# Predicted effects of residue replacements in a minibinder against a Chloroflexota carrier domain

The binder covers a mostly helical face of the target, where a greasy strip is bordered by acidic and polar side chains. The target is a carrier domain-containing protein from Chloroflexota; carrier domains are small proteins that ferry tethered intermediates between enzymes. All structures and outcomes below were computed by a structure prediction model, and none has been tested in the laboratory.

Target sequence: MDKQQIVDKVVQTVAEIQEASGRSAVGIGLSTRPVGGLEDFDSLNGVEATVMLSESLGVNIPEDCNPFISKDGKRALSVGEIADTISTYIGSEALVR

Starting minibinder, 83 residues: SIVHSEAEIQRKLRIVDQRAKNVAAMLIKERDRENVDATFDKLERMFAIELRNQGFDSESTLNTMRSLVRKHRGVAKEALAAL

A model of the two together, with the target as the first chain:
């Protein structure tokens, strides 16, 4: 699975969360920082999204990793950075060629 | 560390409740009986870590979060058993 496919899934998942909450999903792209950058998207929504992404991508994201937030908890990550973080866990699992 | 008011604690617990409800709804929609326990166990552990990181780390707060998550796990299991 390449990075573009992961980016597409992140955008889709974040959009689904916003739409389920009655919020706009317009304009979500690589530079979007969902936590703090989208209306009422809290770090706990990031946890929700992480669980959804683990299932949809078939990847095991460790429970102590919230890819929506930097490791020190001080900075929201962009969609591009979220995808980079997730890709490290796909690369460490069984490979499909 | 940050000390949170009771109002702030209750607001975070309401968010937990709503997010766990949405995860239950997803599993029901997908008819995913086999992953309910594993999904909710992971959600509970991730919520605990995130709440602790934000200073919502009293045992009372964390135990209330766990009760809310386990409530929605039960709702999902009942709904899926009825399908």
């Amino acid at each position: 699975m390449d990075k573009q496919q992961i980016v597409d899934k992140v955008v889709q998942t974040v959009a689904e969360i916003q739409e389920a909450s009655g919020r706009s999903a317009v304009g979500i792209g690589l530079s979007t920082r969902p936590v703090g950058g989208l209306e009422d998207f809290d770090s706990l929504n990031g946890v929700e999204a992480t669980v959804m992404l683990s299932e949809s991508l078939g990847v095991n994201i460790p429970e102590d990793c919230n890819p929506f937030i930097s490791k020190d908890g001080k900075r929201a990550l962009s969609v591009g950075e979220i995808a980079d973080t997730i890709s490290t866990y796909i690369g460490s699992e069984a490979l499909v060629r | 560390s940050i000390v949170h008011s009771e109002a702030e604690i209750q607001r975070k617990l309401r968010i937990v409740d709503q997010r766990a409800k949405n995860v239950a709804a997803m599993l029901i929609k997908e008819r995913d009986r086999e992953n309910v326990d594993a999904t909710f166990d992971k959600l509970e552990r991730m919520f605990a870590i995130e709440l602790r990181n934000q200073g919502f780390d009293s045992e009372s707060t964390l135990n209330t979060m766990r009760s809310l998550v386990r409530k929605h796990r039960g709702v999902a299991k009942e709904a899926l058993a009825a399908l």

On the target, Leu44, Val47, Val51 and Met52 formed the greasy strip. Asp42, Glu48, Glu55, Glu63 and Asp64 supplied negative charge around it, and Ser43, Asn45, Asn60 and Asn66 offered hydrogen bonds. The binder met this surface with two helices. Helix 1 contributed Lys12, Ile15, Arg19, Asn22 and Met26, and helix 2 contributed Lys42, Leu43, Arg45, Met46, Phe47, Ile49, Glu50 and Gln54.

## 1. F47L

The first mutant carried F47L in helix 2, and its predicted binding was essentially unchanged, so the starting design remained the best design so far. Binder Phe47 had rested against target Leu44 and Val47. Leu47 kept only the Val47 contact, while binder Lys12 moved onto Leu44. Both side chains are greasy, which probably explains why the swap was tolerated.

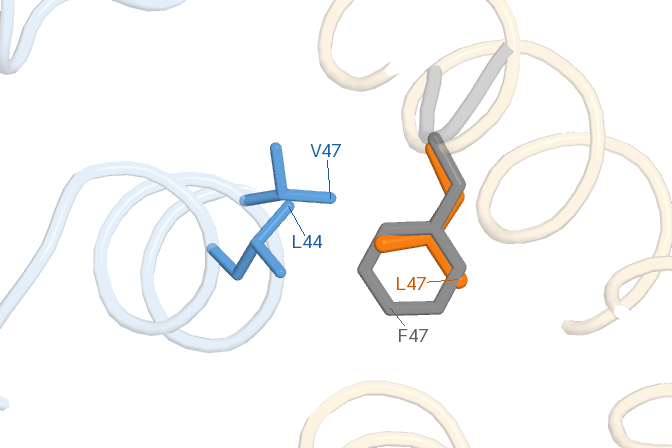
Close-up of F47L, with the old side chain in gray, the new one in orange, and target residues Leu44 and Val47 in blue. The close-ups each come from a single predicted structure, whose polar contacts are dashed; some don't hold up in repeat predictions, and the text doesn't count them.

## 2. M46W

The replacement M46W, also in helix 2, is expected to reduce affinity strongly, and it was not kept. Met46 had nestled against target Val47, Thr50 and Glu63. With Trp46 the model settled on no reliable arrangement, so no new contacts could be read. The bulk of tryptophan may have been too much for this spot.

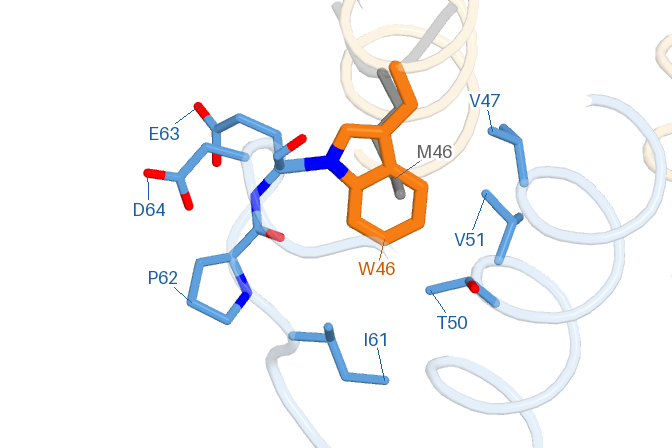
Close-up of M46W near target residues Val47, Thr50, Val51, Ile61, Pro62, Glu63 and Asp64.

## 3. E50R

In this mutant, E50R reversed a charge in helix 2. The predicted effect was strongly negative, and the starting design stayed in place. Glu50 had hydrogen-bonded to target Ser43 and Asn66 and lain against Ser43, Leu44 and Val47. No trustworthy pose emerged for Arg50. A longer side chain of opposite charge probably could not replace that compact set of contacts.

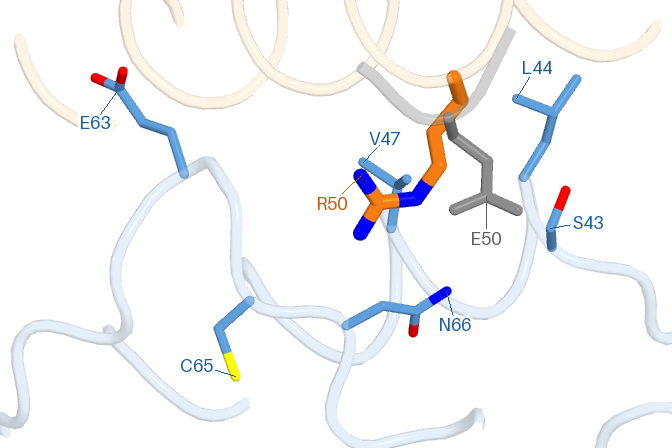
Close-up of E50R near target residues Ser43, Leu44, Val47, Glu63, Cys65 and Asn66.

## 4. F47D

F47D put an acid where F47L had put another greasy residue. Predicted binding was greatly reduced, and the replacement was dropped. Asp47 made only marginal contact with target Leu44 and Val47. Binder Arg19 turned to Leu44 and gave up its salt bridge with target Glu48. A charged side chain is likely a poor partner for two greasy ones.

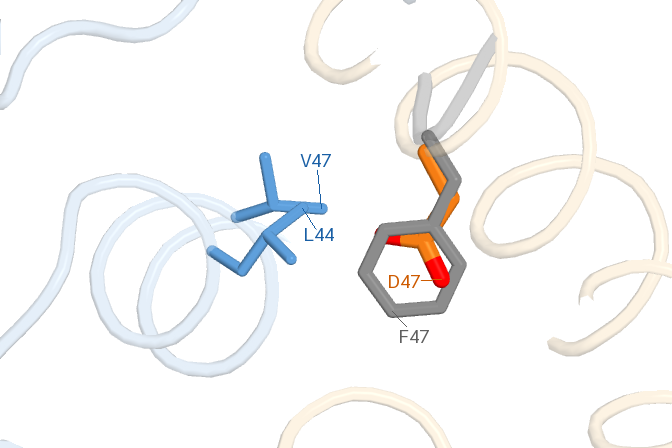
Close-up of F47D near target residues Leu44 and Val47.

## 5. R19Y

The replacement R19Y, in helix 1, is expected to reduce affinity, so the best design so far did not change. Arg19 had touched target Asn45 and Glu48 and formed a salt bridge with Glu48. Tyr19 covered Leu44, Asn45 and Glu48 and hydrogen-bonded to Asn45, but the salt bridge was gone and binder Ile15 lost Leu44. The larger contact area evidently did not compensate, perhaps because the aromatic ring crowded its neighbor.

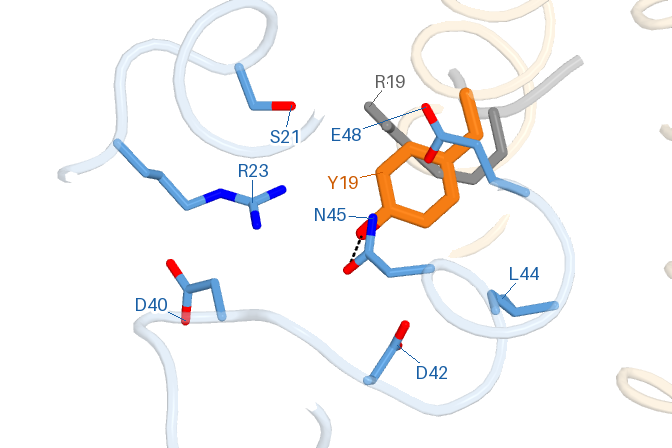
Close-up of R19Y near target residues Ser21, Arg23, Asp40, Asp42, Leu44, Asn45 and Glu48.

## 6. L43I

For L43I, in helix 2, the predicted effect was strongly positive, and this mutant became the best design so far. Leu43 had touched only target Val51, whereas Ile43 reached both Val47 and Val51. In helix 1, binder Val16 and Arg19 gained contact with Leu44, and Val23 with Glu48. Binder Glu50 lost its packing against Ser43, Leu44 and Val47. The branched shape of isoleucine may suit the two valines better, though the contacts alone do not account for so large a gain.

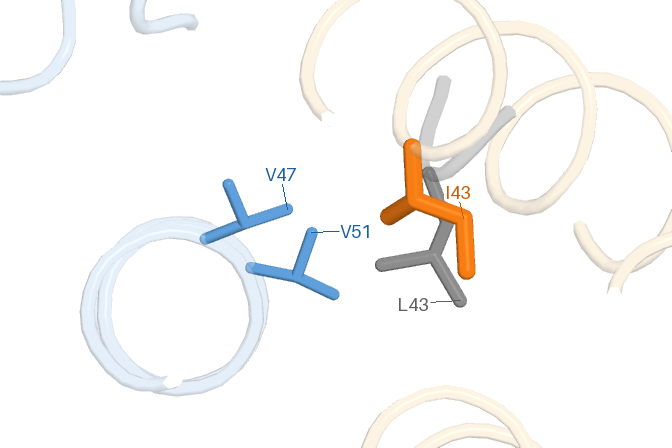
Close-up of L43I near target residues Val47 and Val51.

## 7. M46K

M46K, now tried alongside Ile43, is expected to reduce affinity strongly, and it was not carried forward. The binder shifted to a different pose, in which Lys46 formed a salt bridge with target Asp42 and a hydrogen bond with Asn45. Met46's contacts with Val47, Thr50 and Glu63 were lost. A charged side chain probably did not suit the partly greasy site that methionine had filled.

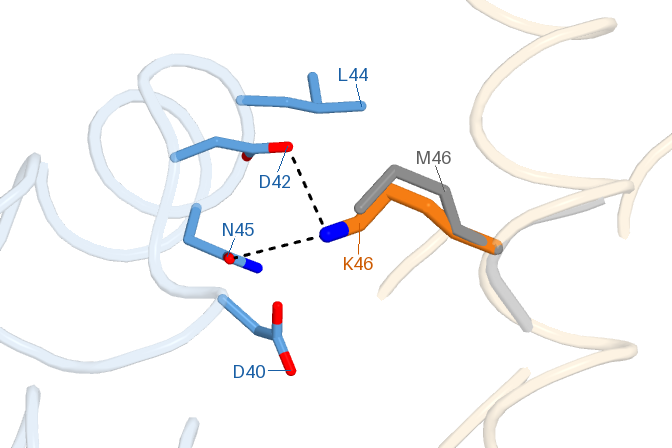
Close-up of M46K, with the old binder laid onto the new pose, near target residues Asp40, Asp42, Leu44 and Asn45.

## 8. M46N

The next mutant placed a shorter, uncharged polar residue at the same position, M46N. Predicted binding was again much reduced, leaving the Ile43 design as the best. The pose changed here too, and Asn46 merely grazed target Ser21. Losing methionine's greasy reach is a plausible cause.

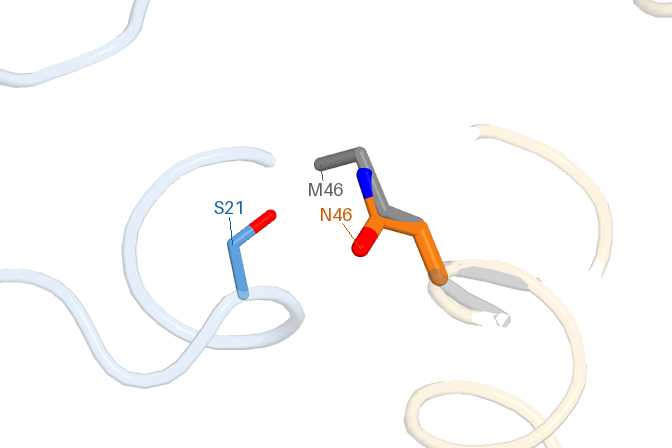
Close-up of M46N, with the old binder laid onto the new pose, near target residue Ser21.

## 9. K42E

K42E reversed a charge near the start of helix 2, with a strongly negative predicted effect, and was set aside. Lys42 had hydrogen-bonded to target Asn60 and to the backbone of Ile61, and had lain against Glu63. The model gave no dependable pose for Glu42. Repulsion between the new acid and Glu63 may have contributed.

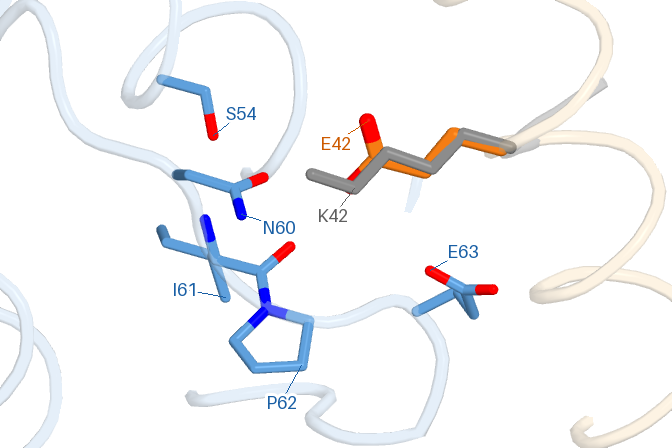
Close-up of K42E, laid onto the earlier design's pose, near target residues Ser54, Asn60, Ile61, Pro62 and Glu63.

## 10. R19S

R19S returned to helix 1 with a small polar residue. It is expected to enhance affinity, and the mutant with Ser19 and Ile43 became the best design so far. Arg19 had paired with target Glu48 but also sat close to the like-charged target Arg23. Ser19 hydrogen-bonded to Asn45 and Glu48 without that clash of charge. Binder Lys12 gained Leu44, Ile15 gained Asp42, and Val23 moved from Glu48 to Val51. A small polar side chain may fit here better than a long charged one.

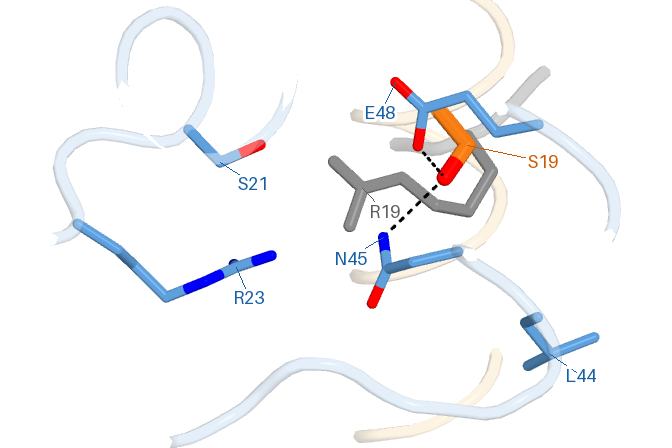
Close-up of R19S near target residues Ser21, Arg23, Leu44, Asn45 and Glu48.

## 11. V23D

With V23D, a greasy residue in helix 1 became acidic. Predicted binding was reduced, and the replacement was not kept. Val23 had rested against target Val51 and Met52, but Asp23 made only slight contact with Glu48 and Met52. Binder Val16 also lost Leu44, and Ile43 lost Val47. An acid beside greasy residues and Glu48 was probably unfavorable, despite a new salt bridge between binder Arg11 and Asp42.

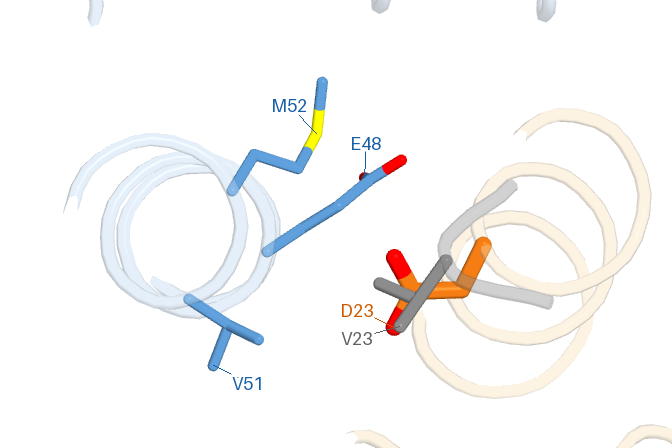
Close-up of V23D near target residues Glu48, Val51 and Met52.

## 12. M46I

M46I kept position 46 greasy but made it shorter and branched. The predicted effect was negative, though milder than for the other residues tried there, and Met46 was retained. Ile46 still touched target Val47 and Glu63 but lost Thr50. Nearby, binder Lys42 lost its hydrogen bond to Asn60 and Arg45 its packing on Glu63. The longer methionine probably filled this site better.

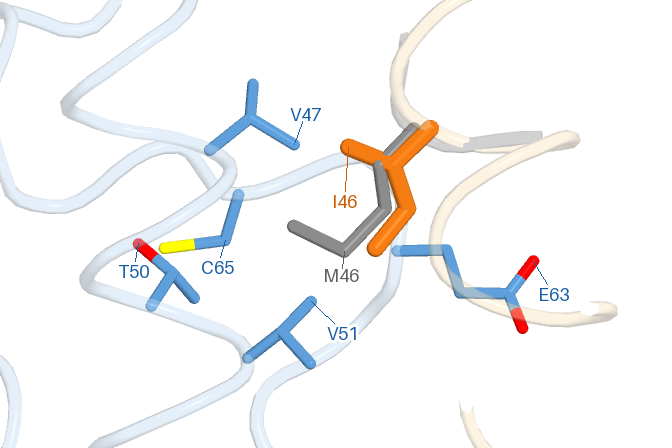
Close-up of M46I near target residues Val47, Thr50, Val51, Glu63 and Cys65.

## 13. E30D

Shortening an acid at the end of helix 1, E30D left predicted binding about the same, and the best design so far stood. Both Glu30 and Asp30 lay near target Glu55, a like charge. With the charge unaltered, little difference would be expected.

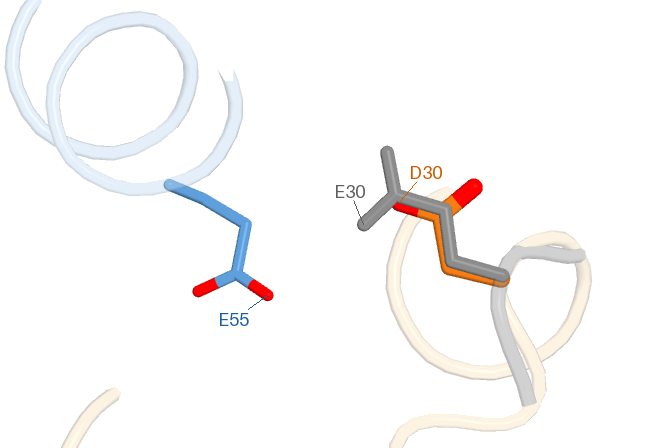
Close-up of E30D near target residue Glu55.

## 14. K42E

K42E was tried again, this time with Ser19 in place of Arg19. Predicted binding was roughly unchanged, and the replacement was not adopted. Glu42 lost the hydrogen bonds to target Asn60 and Ile61 and scarcely met Ile61, while binder Arg11 gained a salt bridge with Asp42. The contacts do not explain why the same replacement was tolerated here but not beside Arg19.

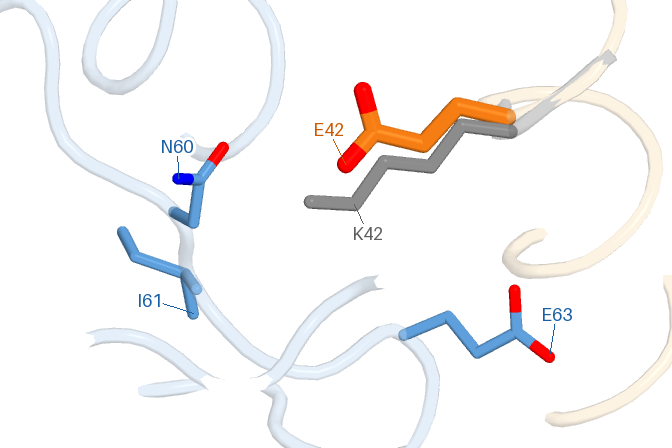
Close-up of K42E near target residues Asn60, Ile61 and Glu63.

## 15. R45K

The conservative replacement R45K, in helix 2, had a neutral predicted effect, so Arg45 stayed. Arg45 had both packed against target Glu63 and formed a salt bridge with it. Lys45 kept the packing but not the salt bridge. Its retained positive charge near an acid may explain the tolerance.

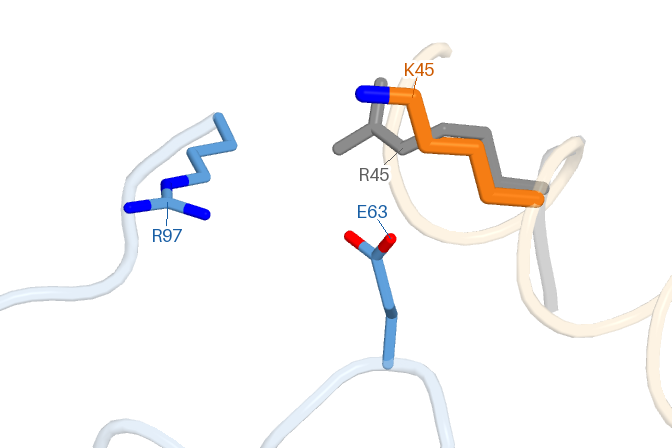
Close-up of R45K near target residues Glu63 and Arg97.

## 16. E50D

E50D preserved the charge that E50R had reversed. Predicted binding held steady, and the best design so far was not replaced. Asp50 kept the hydrogen bonds to target Ser43 and Asn66 and the packing on Ser43, Leu44 and Val47. It also came close to like-charged Asp42, and binder Gln54 lost its hydrogen bond to Ser43. The shared acidic chemistry probably kept the main contacts intact.

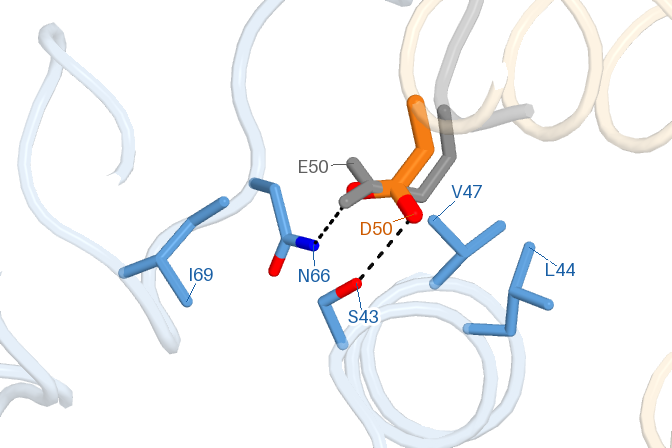
Close-up of E50D near target residues Ser43, Leu44, Val47, Asn66 and Ile69.

## 17. D32Y

In the loop between the helices, D32Y exchanged an acid for an aromatic residue. No clear change in affinity is expected, and Asp32 was kept. Asp32 had sat near like-charged target Glu55, whereas Tyr32 packed against Glu55 and Arg97. Binder Val23 lost Val51, which may have offset the new contacts.

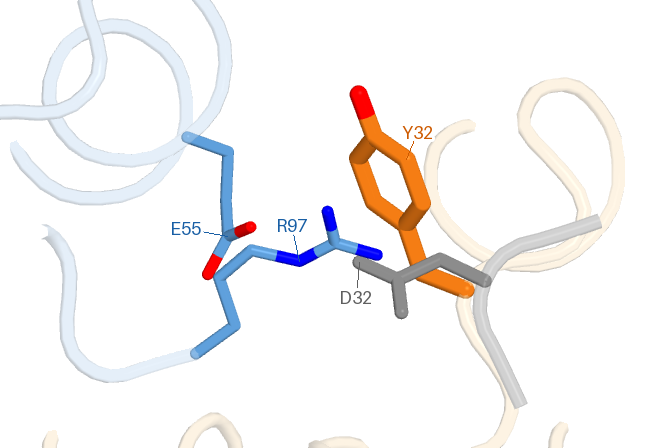
Close-up of D32Y near target residues Glu55 and Arg97.

## 18. K12W

K12W, in helix 1, is expected to reduce affinity, and it was rejected. Lys12 had formed a salt bridge with target Asp42 and packed on Leu44. Trp12 kept only Leu44. Binder Arg11 took up a salt bridge with Asp42, but Val16 lost Leu44 and Ser19 lost its hydrogen bond to Asn45. Tryptophan's bulk probably disturbed these neighbors.

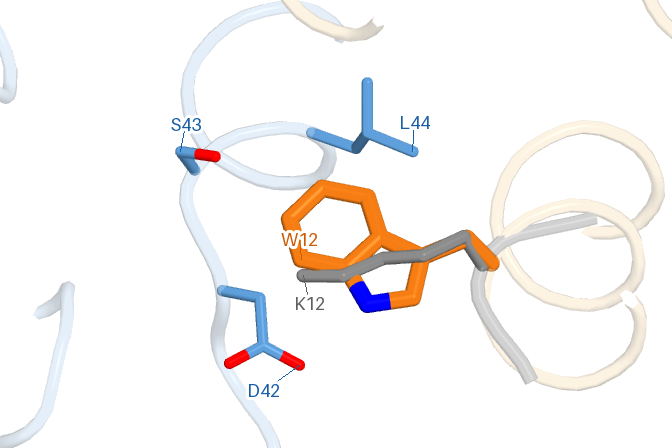
Close-up of K12W near target residues Asp42, Ser43 and Leu44.

## 19. N22F

The last mutant, N22F, replaced a polar residue in helix 1 with a large aromatic one. Its predicted binding was about the same, so it was not adopted. Asn22 had hydrogen-bonded to target Glu48 and packed on it. Phe22 gave up that bond but touched Glu16, Ile17, Ala20, Glu48 and Met52. The wider greasy contact may simply have balanced the lost polar one.

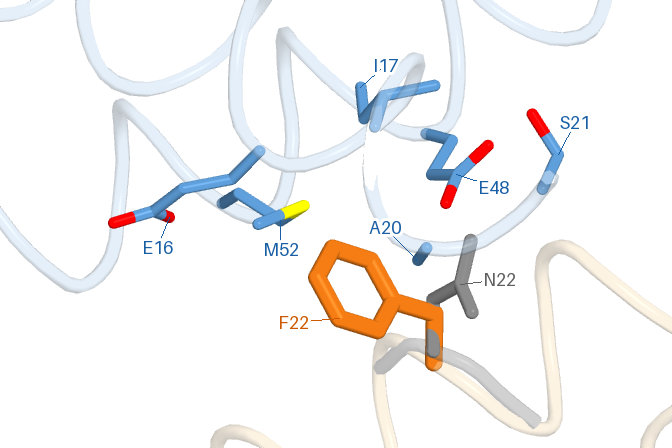
Close-up of N22F near target residues Glu16, Ile17, Ala20, Ser21, Glu48 and Met52.

## The best design overall

The best design overall was the starting minibinder with L43I and R19S, and its predicted binding was far better than at the start.

Final sequence: SIVHSEAEIQRKLRIVDQSAKNVAAMLIKERDRENVDATFDKIERMFAIELRNQGFDSESTLNTMRSLVRKHRGVAKEALAAL

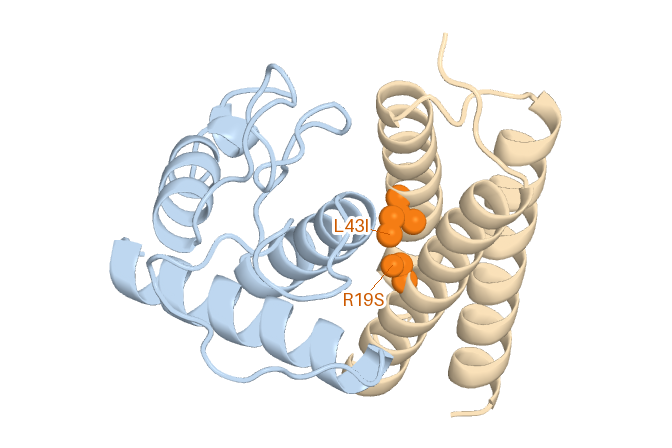
The whole final complex, with the target in pale blue, the binder in pale orange, and the side chains that differ from the start as orange spheres.

## What this target wants from a binder

The predictions favor a greasy core in helix 2, set against target Leu44, Val47 and Val51. Position 43 favored isoleucine over leucine. Position 46 was the most demanding: tryptophan, lysine, asparagine and isoleucine were all predicted to be worse than methionine. Position 47 accepted phenylalanine or leucine but not aspartate.

Around that core, charge should complement the target. An acid at position 50, either glutamate or aspartate, suited Ser43 and Asn66, while arginine did not. A positive residue at 45 suited Glu63, and lysine at 12 was favored over tryptophan beside Asp42 and Leu44. Lysine at 42 was the safer choice, since glutamate there was tolerated only alongside Ser19.

In helix 1, position 19 favored a small polar serine near Asn45 and Glu48. Tyrosine also fared worse than arginine there, though it was tried before Ile43 was in place. Position 23 should stay greasy, because aspartate was unfavorable against Val51 and Met52. Positions 22, 30 and 32 tolerated the changes tried and offered no predicted gain.

The main things to avoid are acids facing the greasy strip, bulky aromatics at 12, 19 or 46, and any trade of methionine at 46. New contacts alone were a poor guide, as several mutants gained some without any predicted improvement.